# Mutations at the interface of a minibinder and a DUF5069 protein

The target is a DUF5069 domain-containing protein from a Poribacteria bacterium, and the sequence used may represent just one domain of it.

Target sequence: MNIRSPYDQLAGCTWFARIVDKIRRDQEGTLGEVYQEYLCNPSATDGLFLYFFDIDSDDLVDKVCEGLTDEELERWFLGLEEATPEMIRDWNNFGVTLGTKGPRARLKFEEALQTIYSGRDDPDVQTFYDLIDWDEGRFPNPKREQYFA

Starting minibinder, 92 residues: MIKPSKDLGQDFIGLYRSKKDPDRYRVFIGYYDKSDDSFGSVSFKFSKSDKETIESAISFLKDYLENADEEVPEEALEQAKETIKKLKELLK

The two are predicted to dock like this:
């Protein structure tokens, strides 16, 4: 089972589908060791998503491991206090621009690009979400176009 | 999977109102912690009448602006300034 793109939405949120896929693969024993390190990591994007929406990672993991479908997870998420249209919009605008705002983010993006793709022969990779899609064989991803039209 | 995925932390500040209770608010502050090379977060949750928490959030954001260096995104600086403005309106 593939892990969905950061650009894919669940409950209207980018990144959320990706967290759910990682949890499902971890439960199945098929999540790679590198992905296990970042799963629900409070110091990385999974953790930022969870904290932004005030989600306890154990609660999300329990819901996924109970076998809830995407549709059921969406209903659960949209019942949360912090899952408002305004917060979802702000998360998406923030998420799709990760790596583009300020010298620190650009430096971190360049470092990731150097470690993952030496030689830098793809000039159109611009965001952290793009970099993940490139690393995972989905770049260029037509789904990104809806966020940058 | 052959190559690792990397996550990037990027500063973000917002003020949000509860959907269920119009008197309840949350300030969210996501920031890069240079000392740990990690992303951190702080939230302030308060009612409109909780002037001490509102003032604490304003003080935190003022310190954030005073200590900001060139690595902090301009958008995050504007978010902090706008949030302070909105918090001051709540104190009136």
């Amino acid at each position: 089972m593939n892990i969905r793109s950061p650009y894919d939405q669940l409950a209207g949120c980018t990144w959320f589908a990706r967290i759910v896929d990682k949890i499902r693969r971890d439960q199945e024993g098929t999540l790679g060791e590198v992905y296990q390190e970042y799963l629900c990591n409070p110091s990385a994007t999974d953790g930022l998503f969870l904290y932004f929406f005030d989600i306890d990672s154990d609660d999300l993991v329990d819901k996924v491991c109970e076998g809830l479908t995407d549709e059921e997870l969406e209903r659960w998420f949209l019942g949360l206090e912090e899952a408002t249209p305004e917060m979802i919009r702000d998360w998406n605008n923030f998420g799709v621009t990760l790596g583009t705002k300020g010298p620190r983010a650009r430096l971190k993006f360049e470092e990731a690009l150097q470690t993952i793709y030496s030689g830098r022969d793809d000039p159109d990779v611009q965001t952290f979400y793009d970099l993940i899609d490139w690393d995972e064989g989905r770049f260029p991803n037509p789904k990104r176009e809806q966020y940058f039209a | 999977m052959i190559k690792p995925s990397k996550d990037l932390g990027q500063d973000f500040i917002g003020l949000y109102r509860s959907k269920k209770d119009p008197d309840r608010y949350r300030v969210f502050i996501g920031y890069y912690d240079k000392s740990d090379d990690s992303f951190g977060s702080v939230s302030f949750k308060f009612s409109k009448s909780d002037k001490e928490t509102i003032e604490s959030a304003i003080s935190f954001l003022k310190d954030y602006l005073e200590n900001a260096d060139e690595e902090v995104p301009e958008e995050a600086l504007e978010q902090a300034k706008e949030t302070i403005k909105k918090l001051k309106e709540l104190l009136k």

The site combines hydrophobic and aromatic helical residues, including target L48, Y51, F52, M87 and F94, with acidic groups (target D54, E81, E82 and D90) and basic ones (target K101, R104 and K108). The binder meets it mainly through strands and loops.

All structures are models, and each verdict on whether a mutation helps, harms or maintains binding comes from computation rather than experiment. Each round modifies the best design so far, called the baseline. Residues belong to the binder unless marked as the target's.

## Round 1: Y16D

Y16D, in the first strand, is expected to reduce affinity. The tyrosine lies against target E86, M87 and D90 and hydrogen-bonds to the last. Aspartate keeps only the contact with target M87 and brings a negative charge near target E82, so lost packing and repulsion probably both contribute.

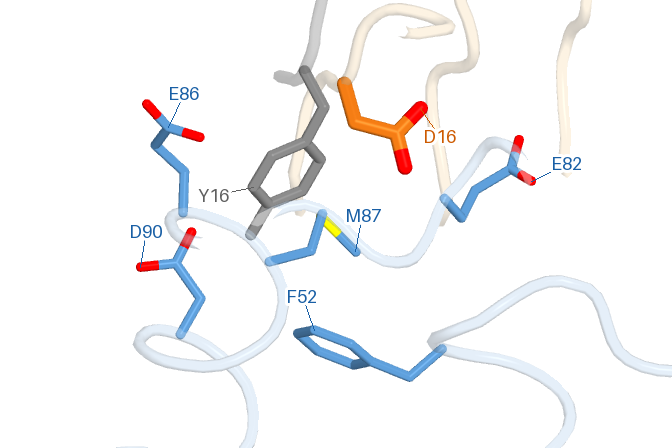
Y16D near target E82, E86, M87 and D90, with the old side chain gray, the new one orange and target residues blue. Here and below, any dashes link polar atoms that lie close in one sampled model; the text follows the consensus of the predictions, so the two can differ.

## Round 2: S5M

The loop mutation S5M leaves predicted affinity about the same. Serine only grazes target Y38, whereas methionine reaches target A44, T45 and L98. Contacts lost between L8 and target F109, and between Q10 and target A105, may offset this gain. Serine is retained.

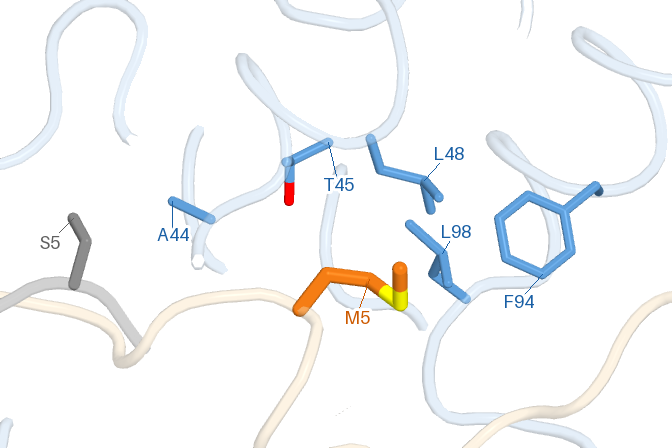
S5M near target A44, T45 and L98, with the old binder superimposed on the new pose.

## Round 3: F12H, Y16K, D37E and S41N

Together, F12H, Y16K, D37E and S41N are expected to reduce affinity sharply. H12 still meets target F52 and F94, N41 still meets target Y51, and K16 forms a salt bridge with target D90. However, position 16 loses its packing with target E86, and position 37 its salt bridge with target K108. The new charge pair apparently cannot compensate, though no single mutation can be blamed.

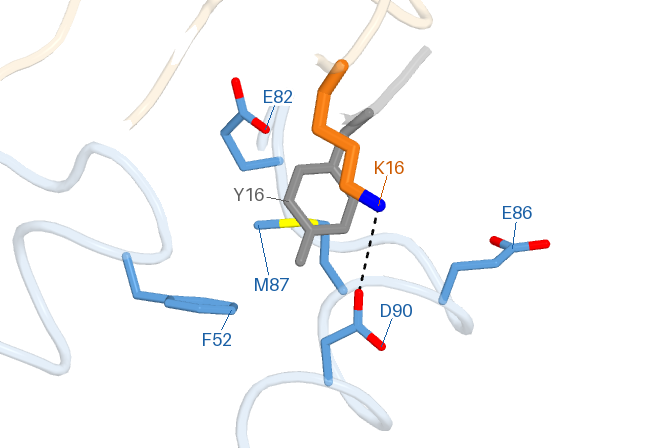
Y16K beside target E86, M87 and D90.

## Round 4: D11R, Y16F, F39K and E75M

A large loss of affinity is predicted for D11R, Y16F, F39K and E75M. The variant cannot be placed reliably, so any explanation rests on the old contacts. Arginine would face target R104, formerly the salt-bridge partner of D11, and lysine would put charge beside target L48. F16 lacks the hydroxyl to bond with target D90, and M75 cannot form a salt bridge with target K101.

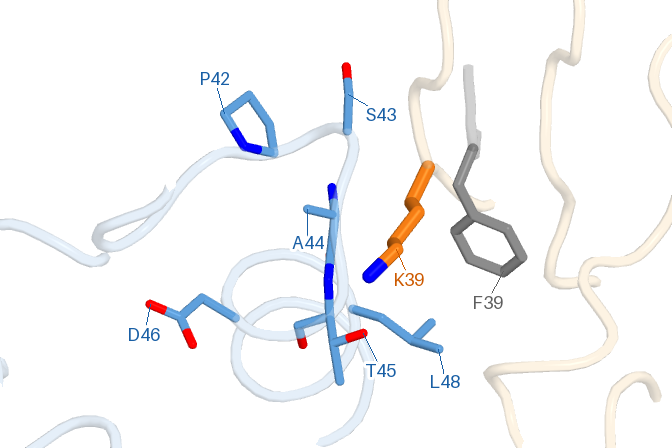
F39K near target T45, D46 and L48, with the variant superimposed on the earlier pose.

## Round 5: E75D

E75D, in the second helix, is expected to preserve affinity. The shorter acid maintains the salt bridge with target K101, suggesting that the flexible lysine accommodates either length. The baseline keeps glutamate.

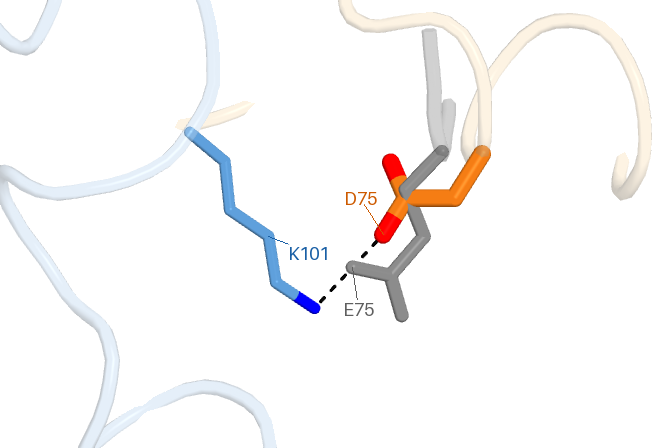
E75D beside target K101.

## Round 6: S5K, R26Q, D37E and K45M

Predicted affinity falls steeply with S5K, R26Q, D37E and K45M. In the baseline, R26 hydrogen-bonds to the backbone of target Y51 and F52 and pairs with target E82, K45 pairs with target D54 and E82, and D37 with target K108. None of the new residues holds a stable contact, and the binder shifts, plausibly because its strands have lost these electrostatic anchors.

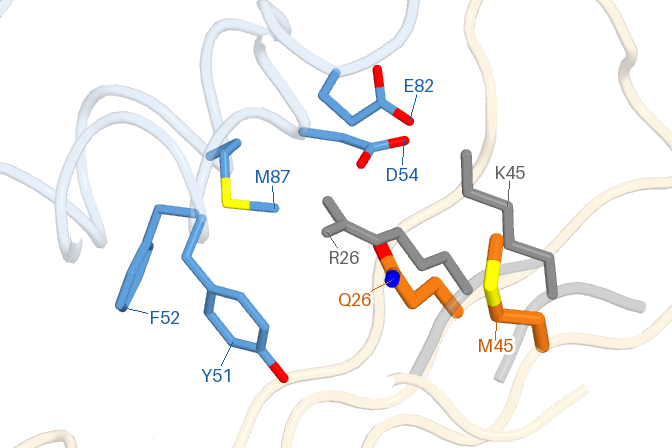
R26Q and K45M near target Y51, F52, D54 and E82.

## Round 7: M1G, K3L, Y16E and F28I

Combining M1G, K3L, Y16E and F28I is expected to reduce affinity greatly. At the N-terminus, G1 gains backbone hydrogen bonds to target Y35 and E136, and L3 meets target A112 and F128. I28 stays against target Y51 and F52. Yet E16 loses contact with target E86 and D90, and R26 its salt bridge with target E82. Given round 1, the acid at position 16 is a likely contributor.

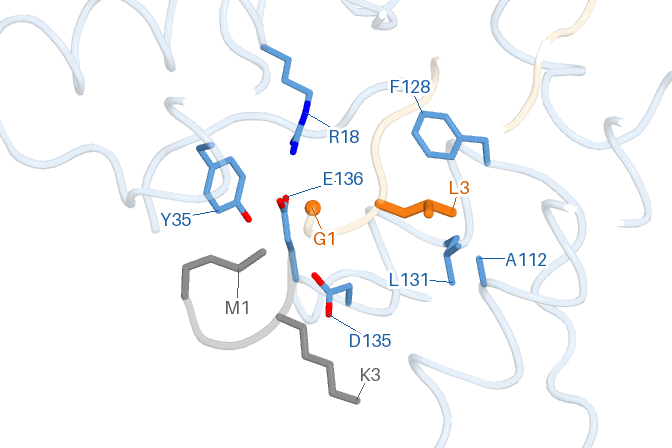
K3L and M1G near target Y35, A112, F128 and E136, with the old binder superimposed on the new pose.

## Round 8: F28R

F28R, in the second strand, lowers expected affinity. Arginine trades the ring's packing against target Y51 and F52 for a salt bridge with target E82, while neighbouring R26 loses its hydrogen bonds to the target backbone. An added charge pair seems a poor substitute for hydrophobic contact here.

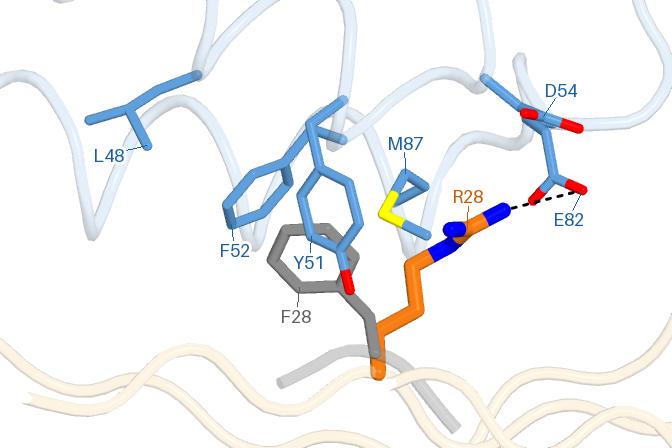
F28R among target Y51, F52 and E82.

## Round 9: S41A

S41A, in the third strand, is expected to enhance affinity and becomes the baseline. Both residues rest against target Y51, and I2 gains a contact with target I132, so the contacts offer little explanation. A methyl group may be easier to bury against the ring than a hydroxyl, which must shed water.

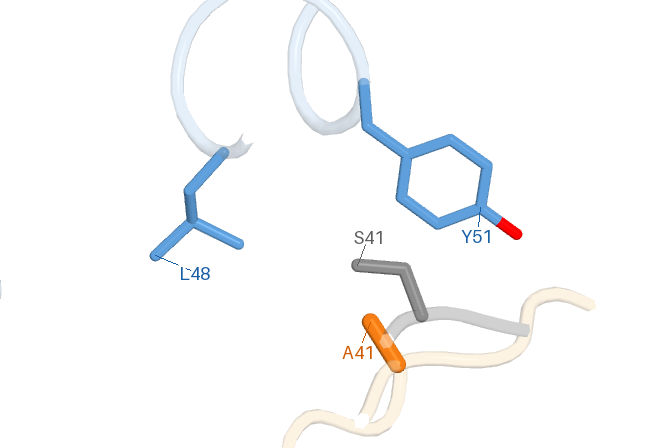
S41A beside target L48 and Y51.

## Round 10: Q10N, K19P, R26H and S43V

Q10N, K19P, R26H and S43V give much weaker predicted binding. In the baseline, Q10 hydrogen-bonds to the backbone of target T97, G99, T100 and K101, but the shorter asparagine reaches only the last. Proline removes the bonds from K19 to the backbone of target L78, L80 and A83. H26 merely rests against target E82, and V43 loses the backbone bond to target Y51. This widespread loss of hydrogen bonding probably explains the result.

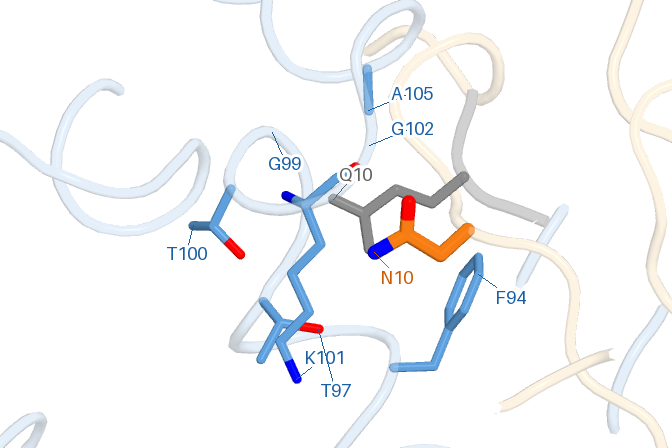
Q10N beside target T97, G99, T100 and K101.

## Round 11: I2V, K20S, F28M and E71D

Enhanced affinity is expected from I2V, K20S, F28M and E71D, and all are carried forward. M28 keeps the contacts with target Y51 and F52 and adds target M87, while S20 hydrogen-bonds to target E81, which lysine only brushed. V2 exchanges a hydrophobic patch around target F128 for a backbone bond to target D135, and D71 gives up the salt bridge with target R104. A better fit at positions 20 and 28 may outweigh the losses, but their effects are not isolated.

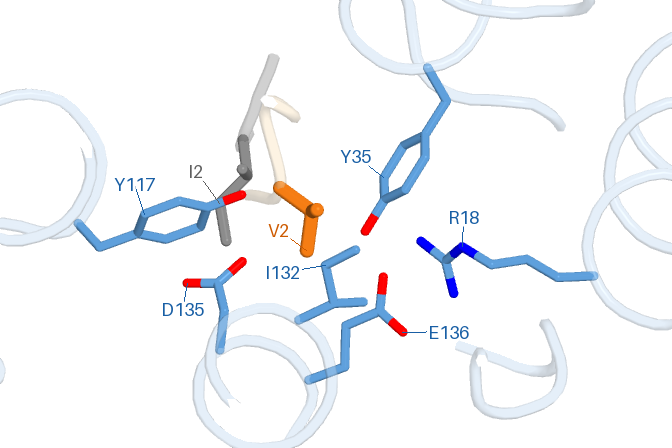
I2V near target I132 and D135, with the old binder superimposed on the new pose.

## Round 12: M1L, S20N, R26K and E75H

M1L, S20N, R26K and E75H are expected to reduce affinity substantially. L1 gains packing with target V34 and Y35, and N20 keeps the bond to target E81. K26 still pairs with target E82 but loses the bonds to the backbone of target Y51 and F52, suggesting that arginine's branched guanidinium group supplies more than charge. H75 also loses the salt bridge with target K101, so responsibility may be shared.

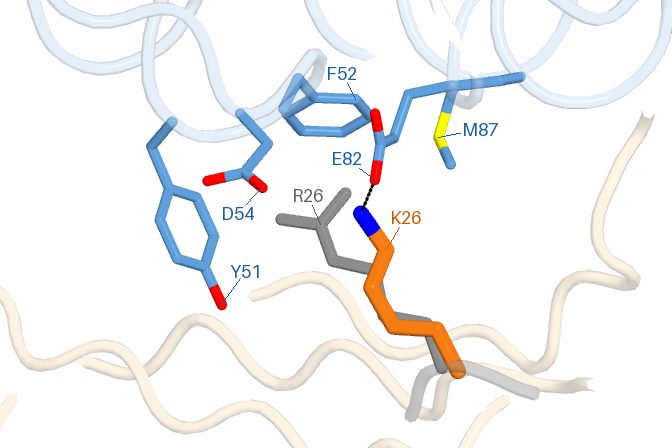
R26K near target Y51, F52 and E82.

## Round 13: S5R, L8E, V42I and E70N

With S5R, L8E, V42I and E70N, predicted affinity declines. L8 nestles against target L98 and F128, whereas glutamate lies against target K108, and R5 now meets target F128. Contacts at positions 42 and 70 are unchanged, making the loss of the loop's hydrophobic leucine a plausible cause.

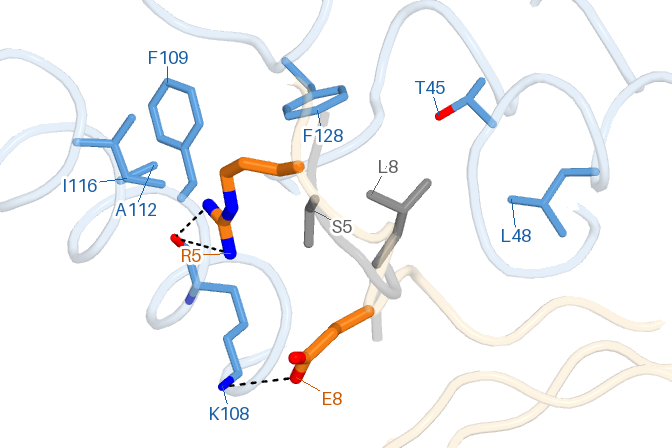
S5R and L8E near target K108, F109 and F128.

## Round 14: P4V, L8Q, K19R and E75L

P4V, L8Q, K19R and E75L bring a large drop in expected affinity. R19 reproduces the lysine's contacts, but Q8 leaves target L98 and F128, and L75 loses target K101. The pose changes, with position 4 moving from target Y38 to target N93, T97 and F148. Proline and leucine may therefore help hold the N-terminal loop in place.

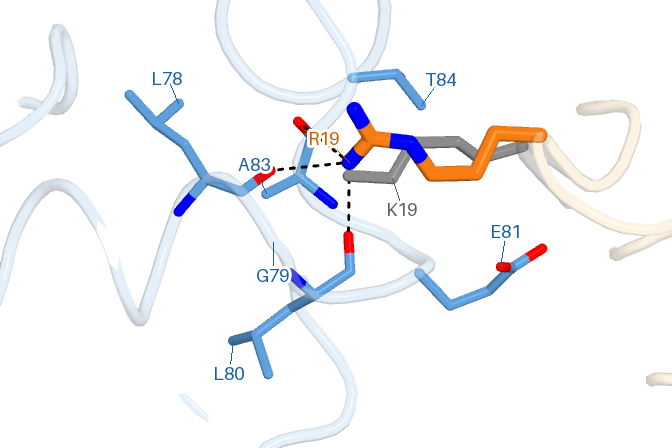
K19R beside target L78, L80, E81, A83 and T84.

## Round 15: Y16M, M28Q, E70D and D71I

Affinity is expected to fall severely with Y16M, M28Q, E70D and D71I. No dependable bound arrangement emerges, so the new contacts are unknown. E70 and D71 only skim the target in the baseline, so the likelier causes are removing the tyrosine beside target D90 and placing a polar amide against target Y51 and F52.

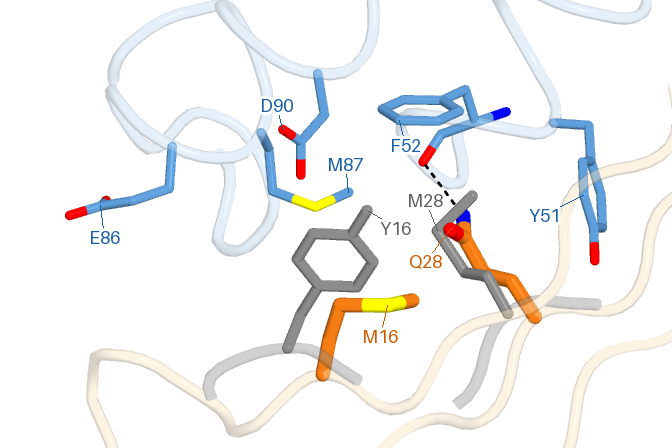
M28Q and Y16M near target Y51, F52, M87 and D90.

## Round 16: S38K

S38K makes little difference to predicted affinity and is not adopted. Neither residue at this third-strand position engages the target consistently, which probably explains the tolerance.

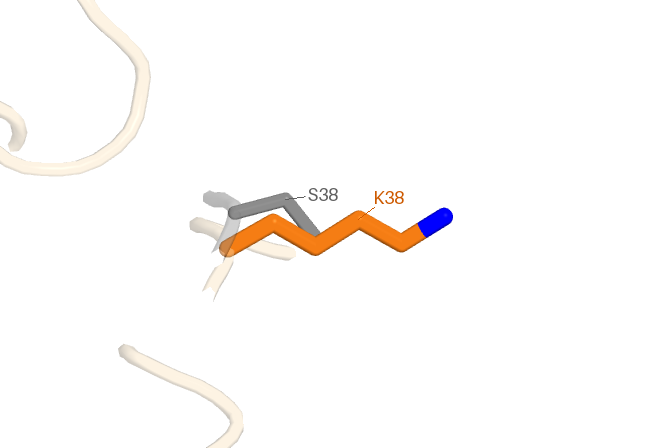
S38K, with no target residue close enough to be drawn.

## The design carrying I2V, K20S, F28M, S41A and E71D

The best design combines the mutations of rounds 9 and 11. Its interface is modelled with confidence, and it is expected to bind more tightly than the starting design.

Final sequence: MVKPSKDLGQDFIGLYRSKSDPDRYRVMIGYYDKSDDSFGAVSFKFSKSDKETIESAISFLKDYLENADEDVPEEALEQAKETIKKLKELLK

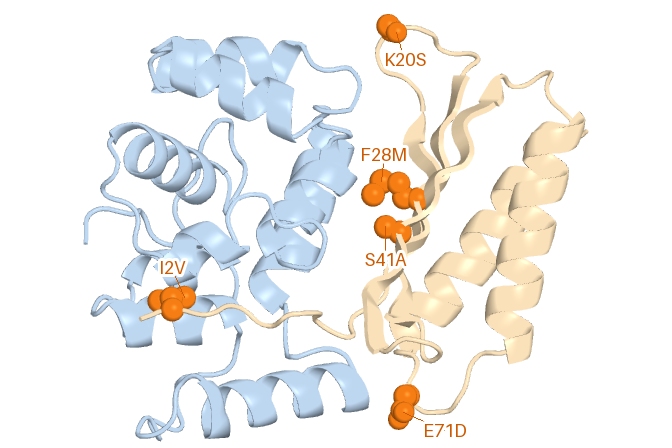
The final complex, with the target pale blue, the binder pale orange and side chains that differ from the start as orange spheres.

## What the predictions favor against this target

The predictions favor nonpolar side chains around target L48, Y51 and F52: F12, F39, alanine rather than serine at 41, and methionine or phenylalanine at 28. Beside them, tyrosine at 16 combines packing with a hydrogen bond to target D90. Single mutations support the preferences at 16, 28 and 41, while the others are inferred from contacts and combined changes.

Around this core, the models favor long hydrogen-bond donors that reach the target backbone (Q10, K19 and R26), a hydrophobic L8, and complementary charges: K45 near target D54, and either acid at 75 near target K101. They disfavor aspartate at 16 and arginine at 28, and every combination replacing L8, Y16 or R26 has lower predicted affinity. Above all, they argue against giving up core packing or bonds to the target backbone in exchange for a new salt bridge or extra contacts at the binder's N-terminus.